The target is a WY-domain RXLR effector from Phytophthora, a member of a protein family that these plant pathogens deliver into host cells. The binding site lies near its C-terminal end, where helices and adjoining loops present a largely hydrophobic surface edged with polar and charged side chains.

Target sequence: MRKLSILLLFAAMSAASSMEHNTALRVGTIPSAAGANERQLTISASREERLAMPGLSTITELASTFSSTAQKAKLWLWLQMQTNPKDVFKALNLKQLRNTGTKLEKSPELLDWLRYTMAYRKMLGSPKFYQDGEIYLRLLKVAPERDLATFFQALYKIPDLKVVGENLQTAQYKLWRSMGMNPSNVADALGITKLLESGKIMSDPRYIVYFGYTEVWLGKLPLK

The binder is a nanobody, numbered sequentially along its chain rather than by an antibody scheme.

Starting sequence: QVQLQESGGGLVQAGGSLRLSCAASGNISRIILMGWYRQAPGKERELVASITSIGTTDYADSVKGRFTISRDNAKNTVYLQMNSLKPEDTAVYYCAALDALRTRGGGTDVSNIDYWGQGTQVTVSS

All structures and binding outcomes here are computed predictions, not laboratory measurements.

In the starting complex, the binder's CDR1 rests against a hydrophobic patch that includes target W217 and L218. CDR2 meets target F211, E215 and K220, and binder D58 forms a salt bridge with that lysine. CDR3 reaches target S184, E197 and W217. Each design is made from, and compared with, the best so far, called the incumbent.

## Design 1: position 32

The CDR1 swap I32→L ranks far lower than the starting design. Binder I32 packs against target T214, W217 and L218, whereas the leucine variant has no reliably predicted binding arrangement. The two side chains match in size and hydrophobicity but branch at different carbons, which suggests that this patch is sensitive to shape.

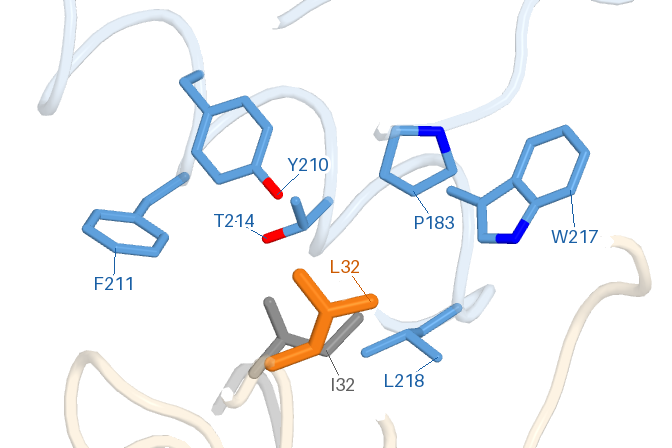
I32→L beside target T214, W217 and L218, with the old side chain in gray, the new one in orange and target residues in blue. The close-ups each come from a single predicted structure, whose polar contacts are dashed; the text follows the consensus of the predictions, so the two can differ.

## Design 2: positions 30 and 103

R30→K/T103→N is predicted to be very harmful. In CDR1, R30 only grazes target L196 and E197, while T103 in CDR3 lies against target W217. The variant cannot be placed with confidence. Lysine keeps the positive charge and asparagine gives up threonine's methyl group, but the effects of the two swaps cannot be separated.

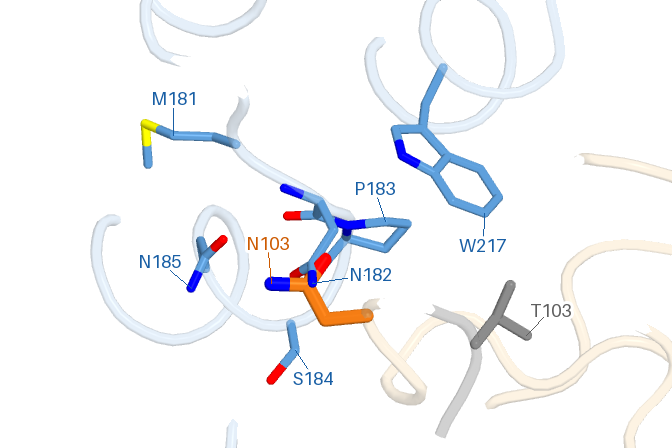
T103→N, overlaid on the incumbent's pose, near target N182, P183 and W217.

## Design 3: position 103

T103→Y ranks much lower. Threonine's contact with target W217 gives way to an uncertain complex. An aromatic ring might seem a natural partner for tryptophan, but this part of CDR3 may need the compact shape of threonine.

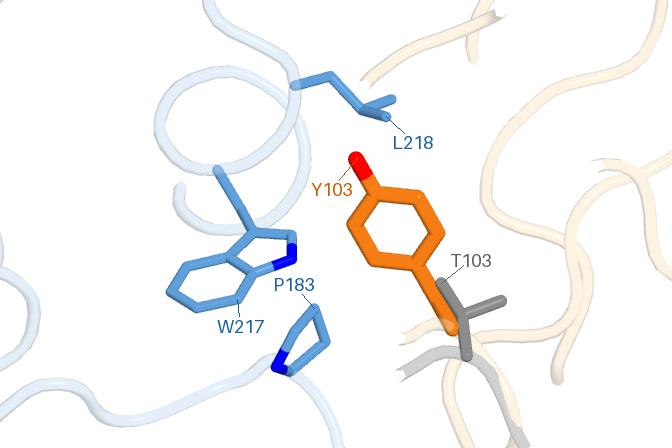
T103→Y with target P183, W217 and L218.

## Design 4: positions 50 and 107

With S50→N/G107→Y, the ranking drops steeply. Both original residues are marginal to the interface: S50 in CDR2 brushes target K220, and G107 in CDR3 brushes target W217 and L218. No dependable pose emerges, and such light contacts do not explain why. Either larger side chain could crowd its neighbors, or the loop could need glycine's flexibility.

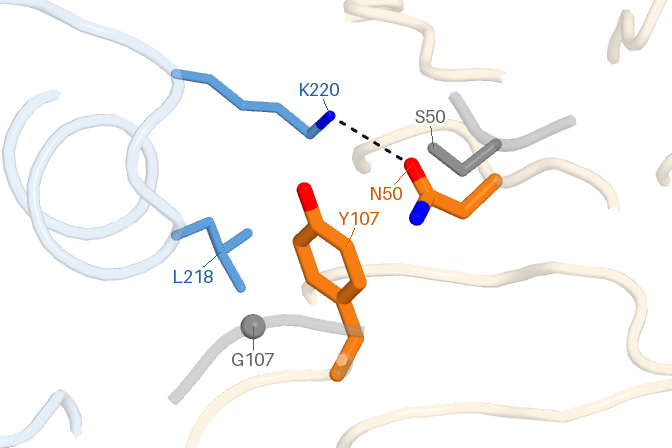
S50→N/G107→Y near target L218 and K220.

## Design 5: position 32

I32→K is predicted to be strongly harmful. It puts a charge where isoleucine packs against target T214, W217 and L218, and the binder's placement becomes uncertain. Burying a charge is costly, but leucine also fares badly here, so the likelier common cause is loss of isoleucine's particular fit.

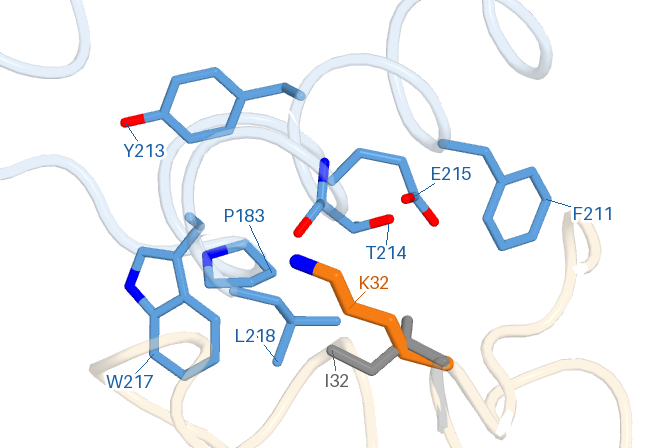
I32→K, overlaid on the incumbent's pose, among target F211, T214, W217 and L218.

## Design 6: positions 29 and 54

S29→L/I54→Q ranks higher and becomes the incumbent. In CDR1, S29 hydrogen-bonds to the backbone of target L196 and touches G199. Leucine gives up that bond but packs against target L196, G199 and F211, and binder N27 now bonds to the L196 backbone instead. In CDR2, Q54 keeps isoleucine's contacts with target F211 and E215. Binder L101 loses its contact with target E197.

The extra hydrophobic packing at position 29 is a plausible benefit, and glutamine may suit a spot between an aromatic ring and an acid. Neither swap is tested alone, so the credit belongs to the pair.

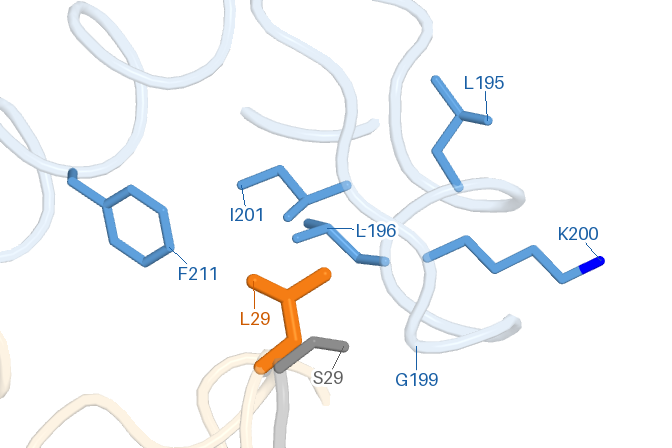
S29→L with target L196, G199 and F211.

## Design 7: position 52

The CDR2 swap T52→D falls far below the new incumbent. T52 packs against target E215 and hydrogen-bonds to it, while the aspartate variant yields no trustworthy complex. Replacing a hydroxyl donor with a carboxylate probably both removes the bond and sets two negative charges against each other.

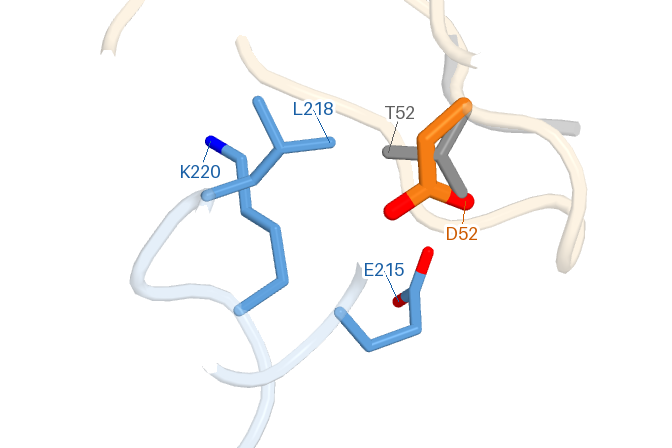
T52→D, overlaid on the incumbent's pose, near target E215, L218 and K220.

## Design 8: position 98

L98→D, in CDR3, ranks much lower. Binder L98 makes only glancing contact with target L218, yet the variant has no clear binding position. That contact alone does not account for the loss. The leucine may help to support the loop's own structure.

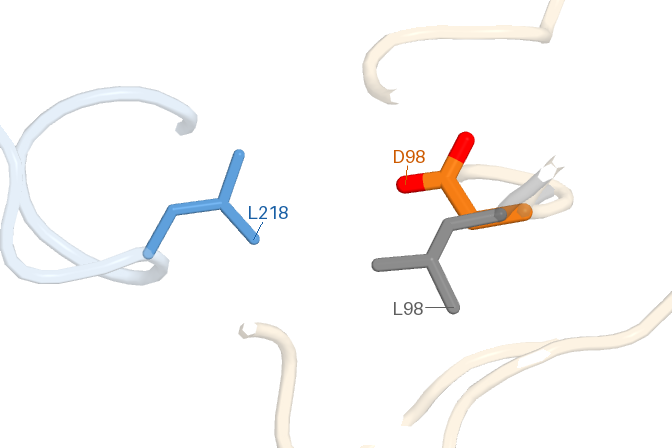
L98→D, overlaid on the incumbent's pose, beside target L218.

## Design 9: positions 56 and 100

The prediction for T56→Y/A100→S is a large loss. In CDR2, T56 hydrogen-bonds to target E215 and packs against K220, and in CDR3, A100 lies against target P183. The variant's pose is unreliable. Tyrosine carries its hydroxyl much farther out than threonine does, and serine adds polarity next to a proline ring, so either swap could be responsible.

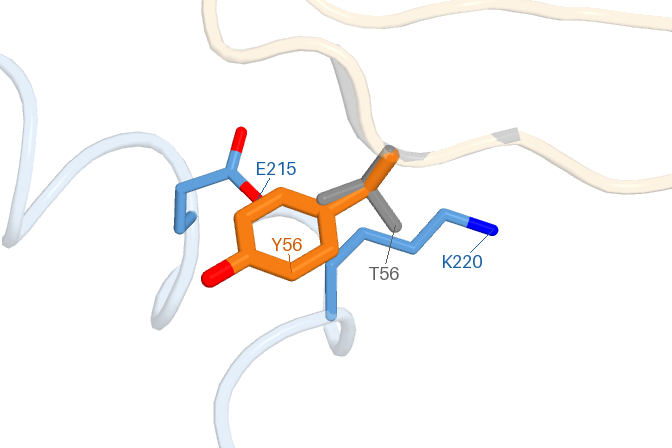
T56→Y, overlaid on the incumbent's pose, with target E215 and K220.

## Design 10: positions 98 and 101

L98→F/L101→I, both in CDR3, ranks far lower. In the incumbent, L98 skims target L218 and L101 packs against target S184 and L196. Both swaps preserve hydrophobicity, yet no convincing complex results. A need for leucine at position 98 would fit both this design and the aspartate variant, but the isoleucine could also be at fault.

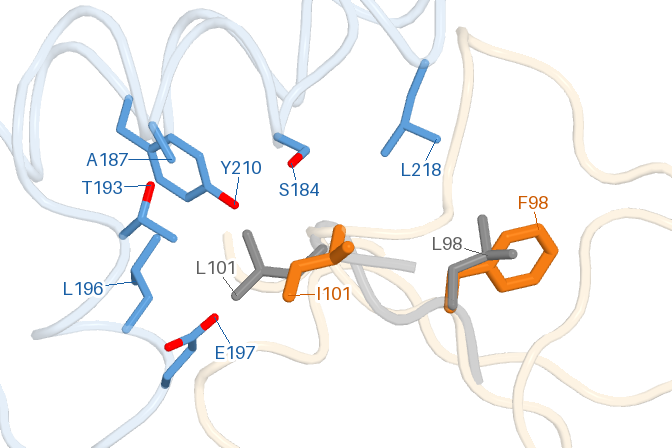
L98→F/L101→I, overlaid on the incumbent's pose, near target S184, L196 and L218.

## Design 11: position 101

L101→N is predicted to be harmless, ranking about level with the incumbent, which stays in place. The binder shifts, and leucine's packing on target S184 and L196 is replaced by a backbone-mediated hydrogen bond with target N182. Binder R102 gains a similar bond to N182, and binder G106 pairs backbone to backbone with target W217.

Meanwhile, CDR1 loses the bonds from N27 to the backbone of target L196 and E197, along with the contact of L29 with target F211. Gains in one loop appear to offset losses in the other.

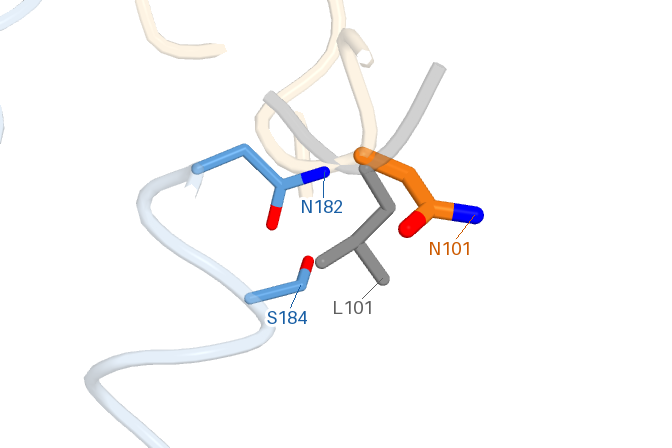
L101→N near target N182 and S184, with the old binder overlaid on the new pose.

## Design 12: position 101

L101→Q is predicted to be helpful and is carried forward. The pose again shifts, with the same CDR1 losses and a backbone-mediated hydrogen bond between position 101 and target N182. Unlike asparagine, glutamine keeps the packing on target S184, and binder A100 gains a backbone-to-backbone bond with that serine.

Glutamine is one methylene longer than asparagine. That reach may let it retain part of leucine's packing while offering a polar tip to this polar edge of the site.

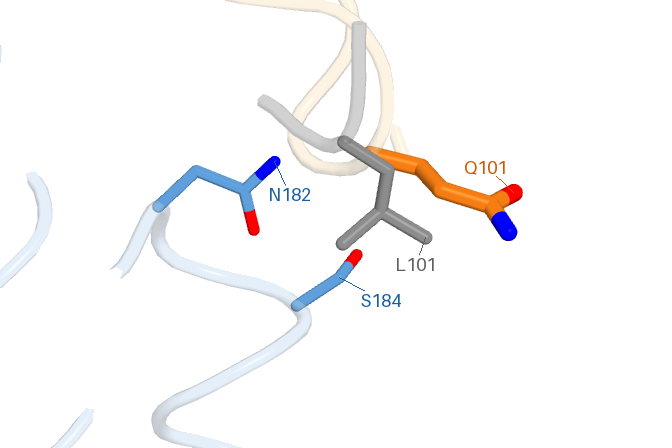
L101→Q near target N182 and S184, with the old binder overlaid on the new pose.

## Design 13: position 103

T103→W ranks far below the updated incumbent, in which T103 both packs against target W217 and hydrogen-bonds to it. With tryptophan, the binder cannot be positioned reliably. As with tyrosine, a large ring seems unable to reproduce the close fit of a small hydroxyl-bearing side chain.

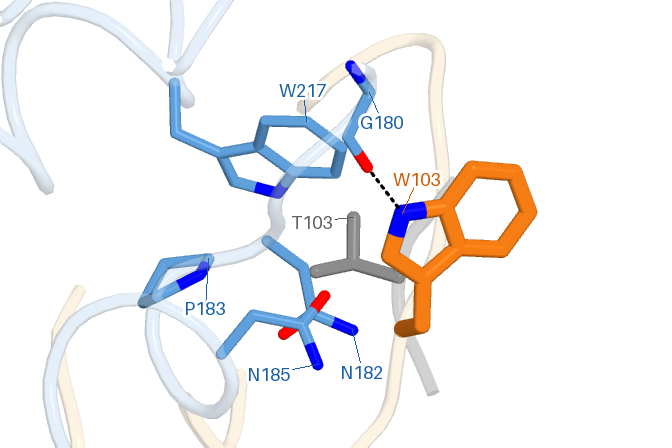
T103→W with target N182, P183 and W217.

## Design 14: positions 54 and 105

Q54→T/G105→D is predicted to do considerable harm. Q54 in CDR2 packs against target F211 and E215, and G105 in CDR3 is just within reach of target W217. The variant's binding mode is unresolved. Threonine may cover the surface less well than glutamine or isoleucine, or aspartate may disturb the glycine-rich loop; the result does not say which.

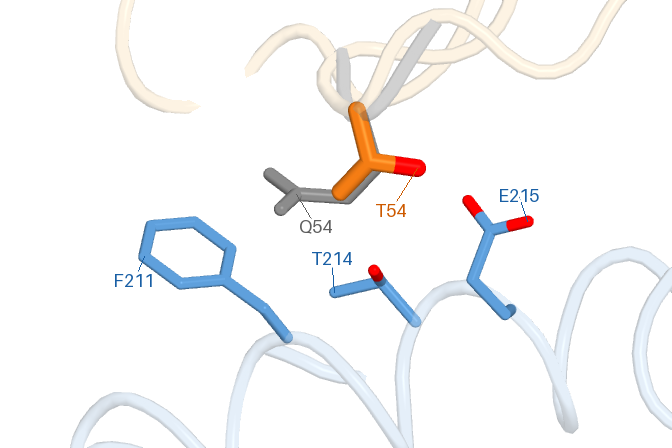
Q54→T, overlaid on the incumbent's pose, near target F211, T214 and E215.

## Design 15: position 103

T103→I also ranks much lower. Threonine's hydrogen bond and packing with target W217 both disappear, and isoleucine only grazes target N182. Isoleucine shares threonine's branching but is larger and has no hydroxyl. Taken with the other swaps here, this suggests that small size and a well-placed hydroxyl matter together.

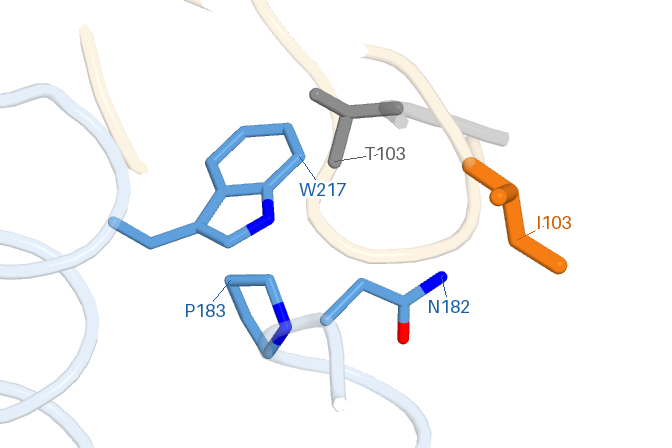
T103→I with target N182, P183 and W217.

## Design 16: position 100

A100→G ranks higher and replaces the incumbent. Glycine keeps alanine's backbone-to-backbone bond with target S184, and the pose shifts. Binder N27 regains its bonds to the backbone of target L196 and E197, while binder Q101 exchanges its bond with target N182 for one with Y210. Binder T52 loses a contact with target L218.

Removing the methyl group may give CDR3 the room or flexibility to hold its place while CDR1 re-engages. A preference for minimal bulk would also fit the earlier serine variant, although that design carries a second swap.

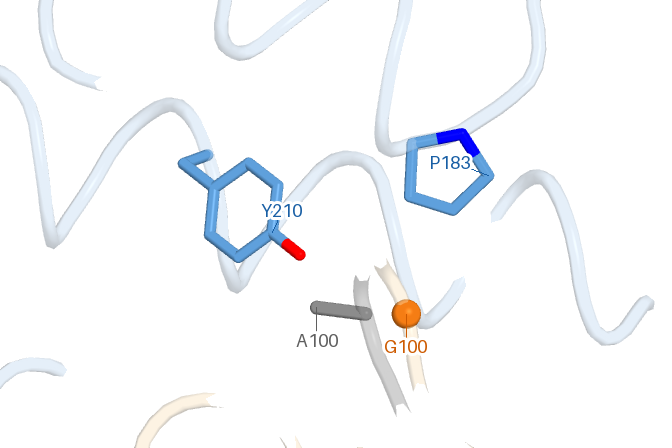
A100→G near target P183 and Y210, with the old binder overlaid on the new pose.

## What the target wants

The best design overall is design 16, which carries S29→L/I54→Q/A100→G/L101→Q. It ranks far higher than the start, and its interface is predicted with confidence.

Final sequence: QVQLQESGGGLVQAGGSLRLSCAASGNILRIILMGWYRQAPGKERELVASITSQGTTDYADSVKGRFTISRDNAKNTVYLQMNSLKPEDTAVYYCAALDGQRTRGGGTDVSNIDYWGQGTQVTVSS

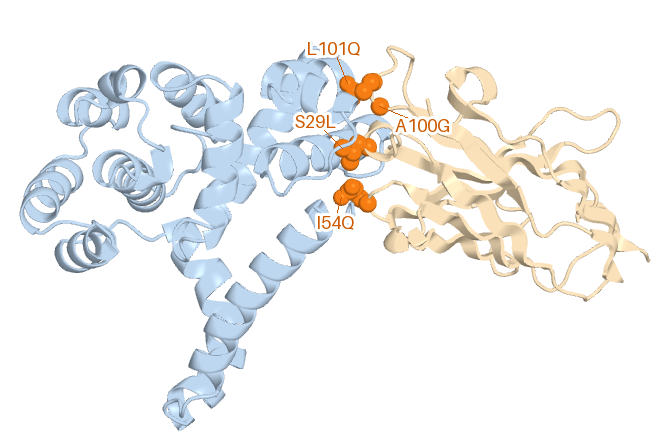
The final complex, with the target in pale blue, the binder in pale orange and the side chains that differ from the start as orange spheres.

In CDR1, the predictions favor hydrophobic side chains of the proper shape. Binder I32 fits target T214, W217 and L218, with L33 also on L218. L29, gained together with Q54, covers target L196, G199, K200 and I201, while N27 bonds to the neighboring target backbone.

In CDR2, they favor polar partners for the target's charges: hydroxyls at T52 and T56 for E215, and an acid at D58 for K220. Q54 lies across target F211 and E215. In CDR3, they favor glycine at position 100, bonded through its backbone to target S184, and glutamine at 101, long enough to pack on S184 and reach Y210.

The predictions argue against leucine or lysine at position 32, an acid at 52 or 98, and aromatic or larger hydrophobic residues at 103. Threonine is best kept at 103, even though it is not among the main contacts in the final pose. L98 and the CDR3 glycines at 105 and 107 also call for caution despite their light contacts, although the evidence for the glycines comes only from paired swaps.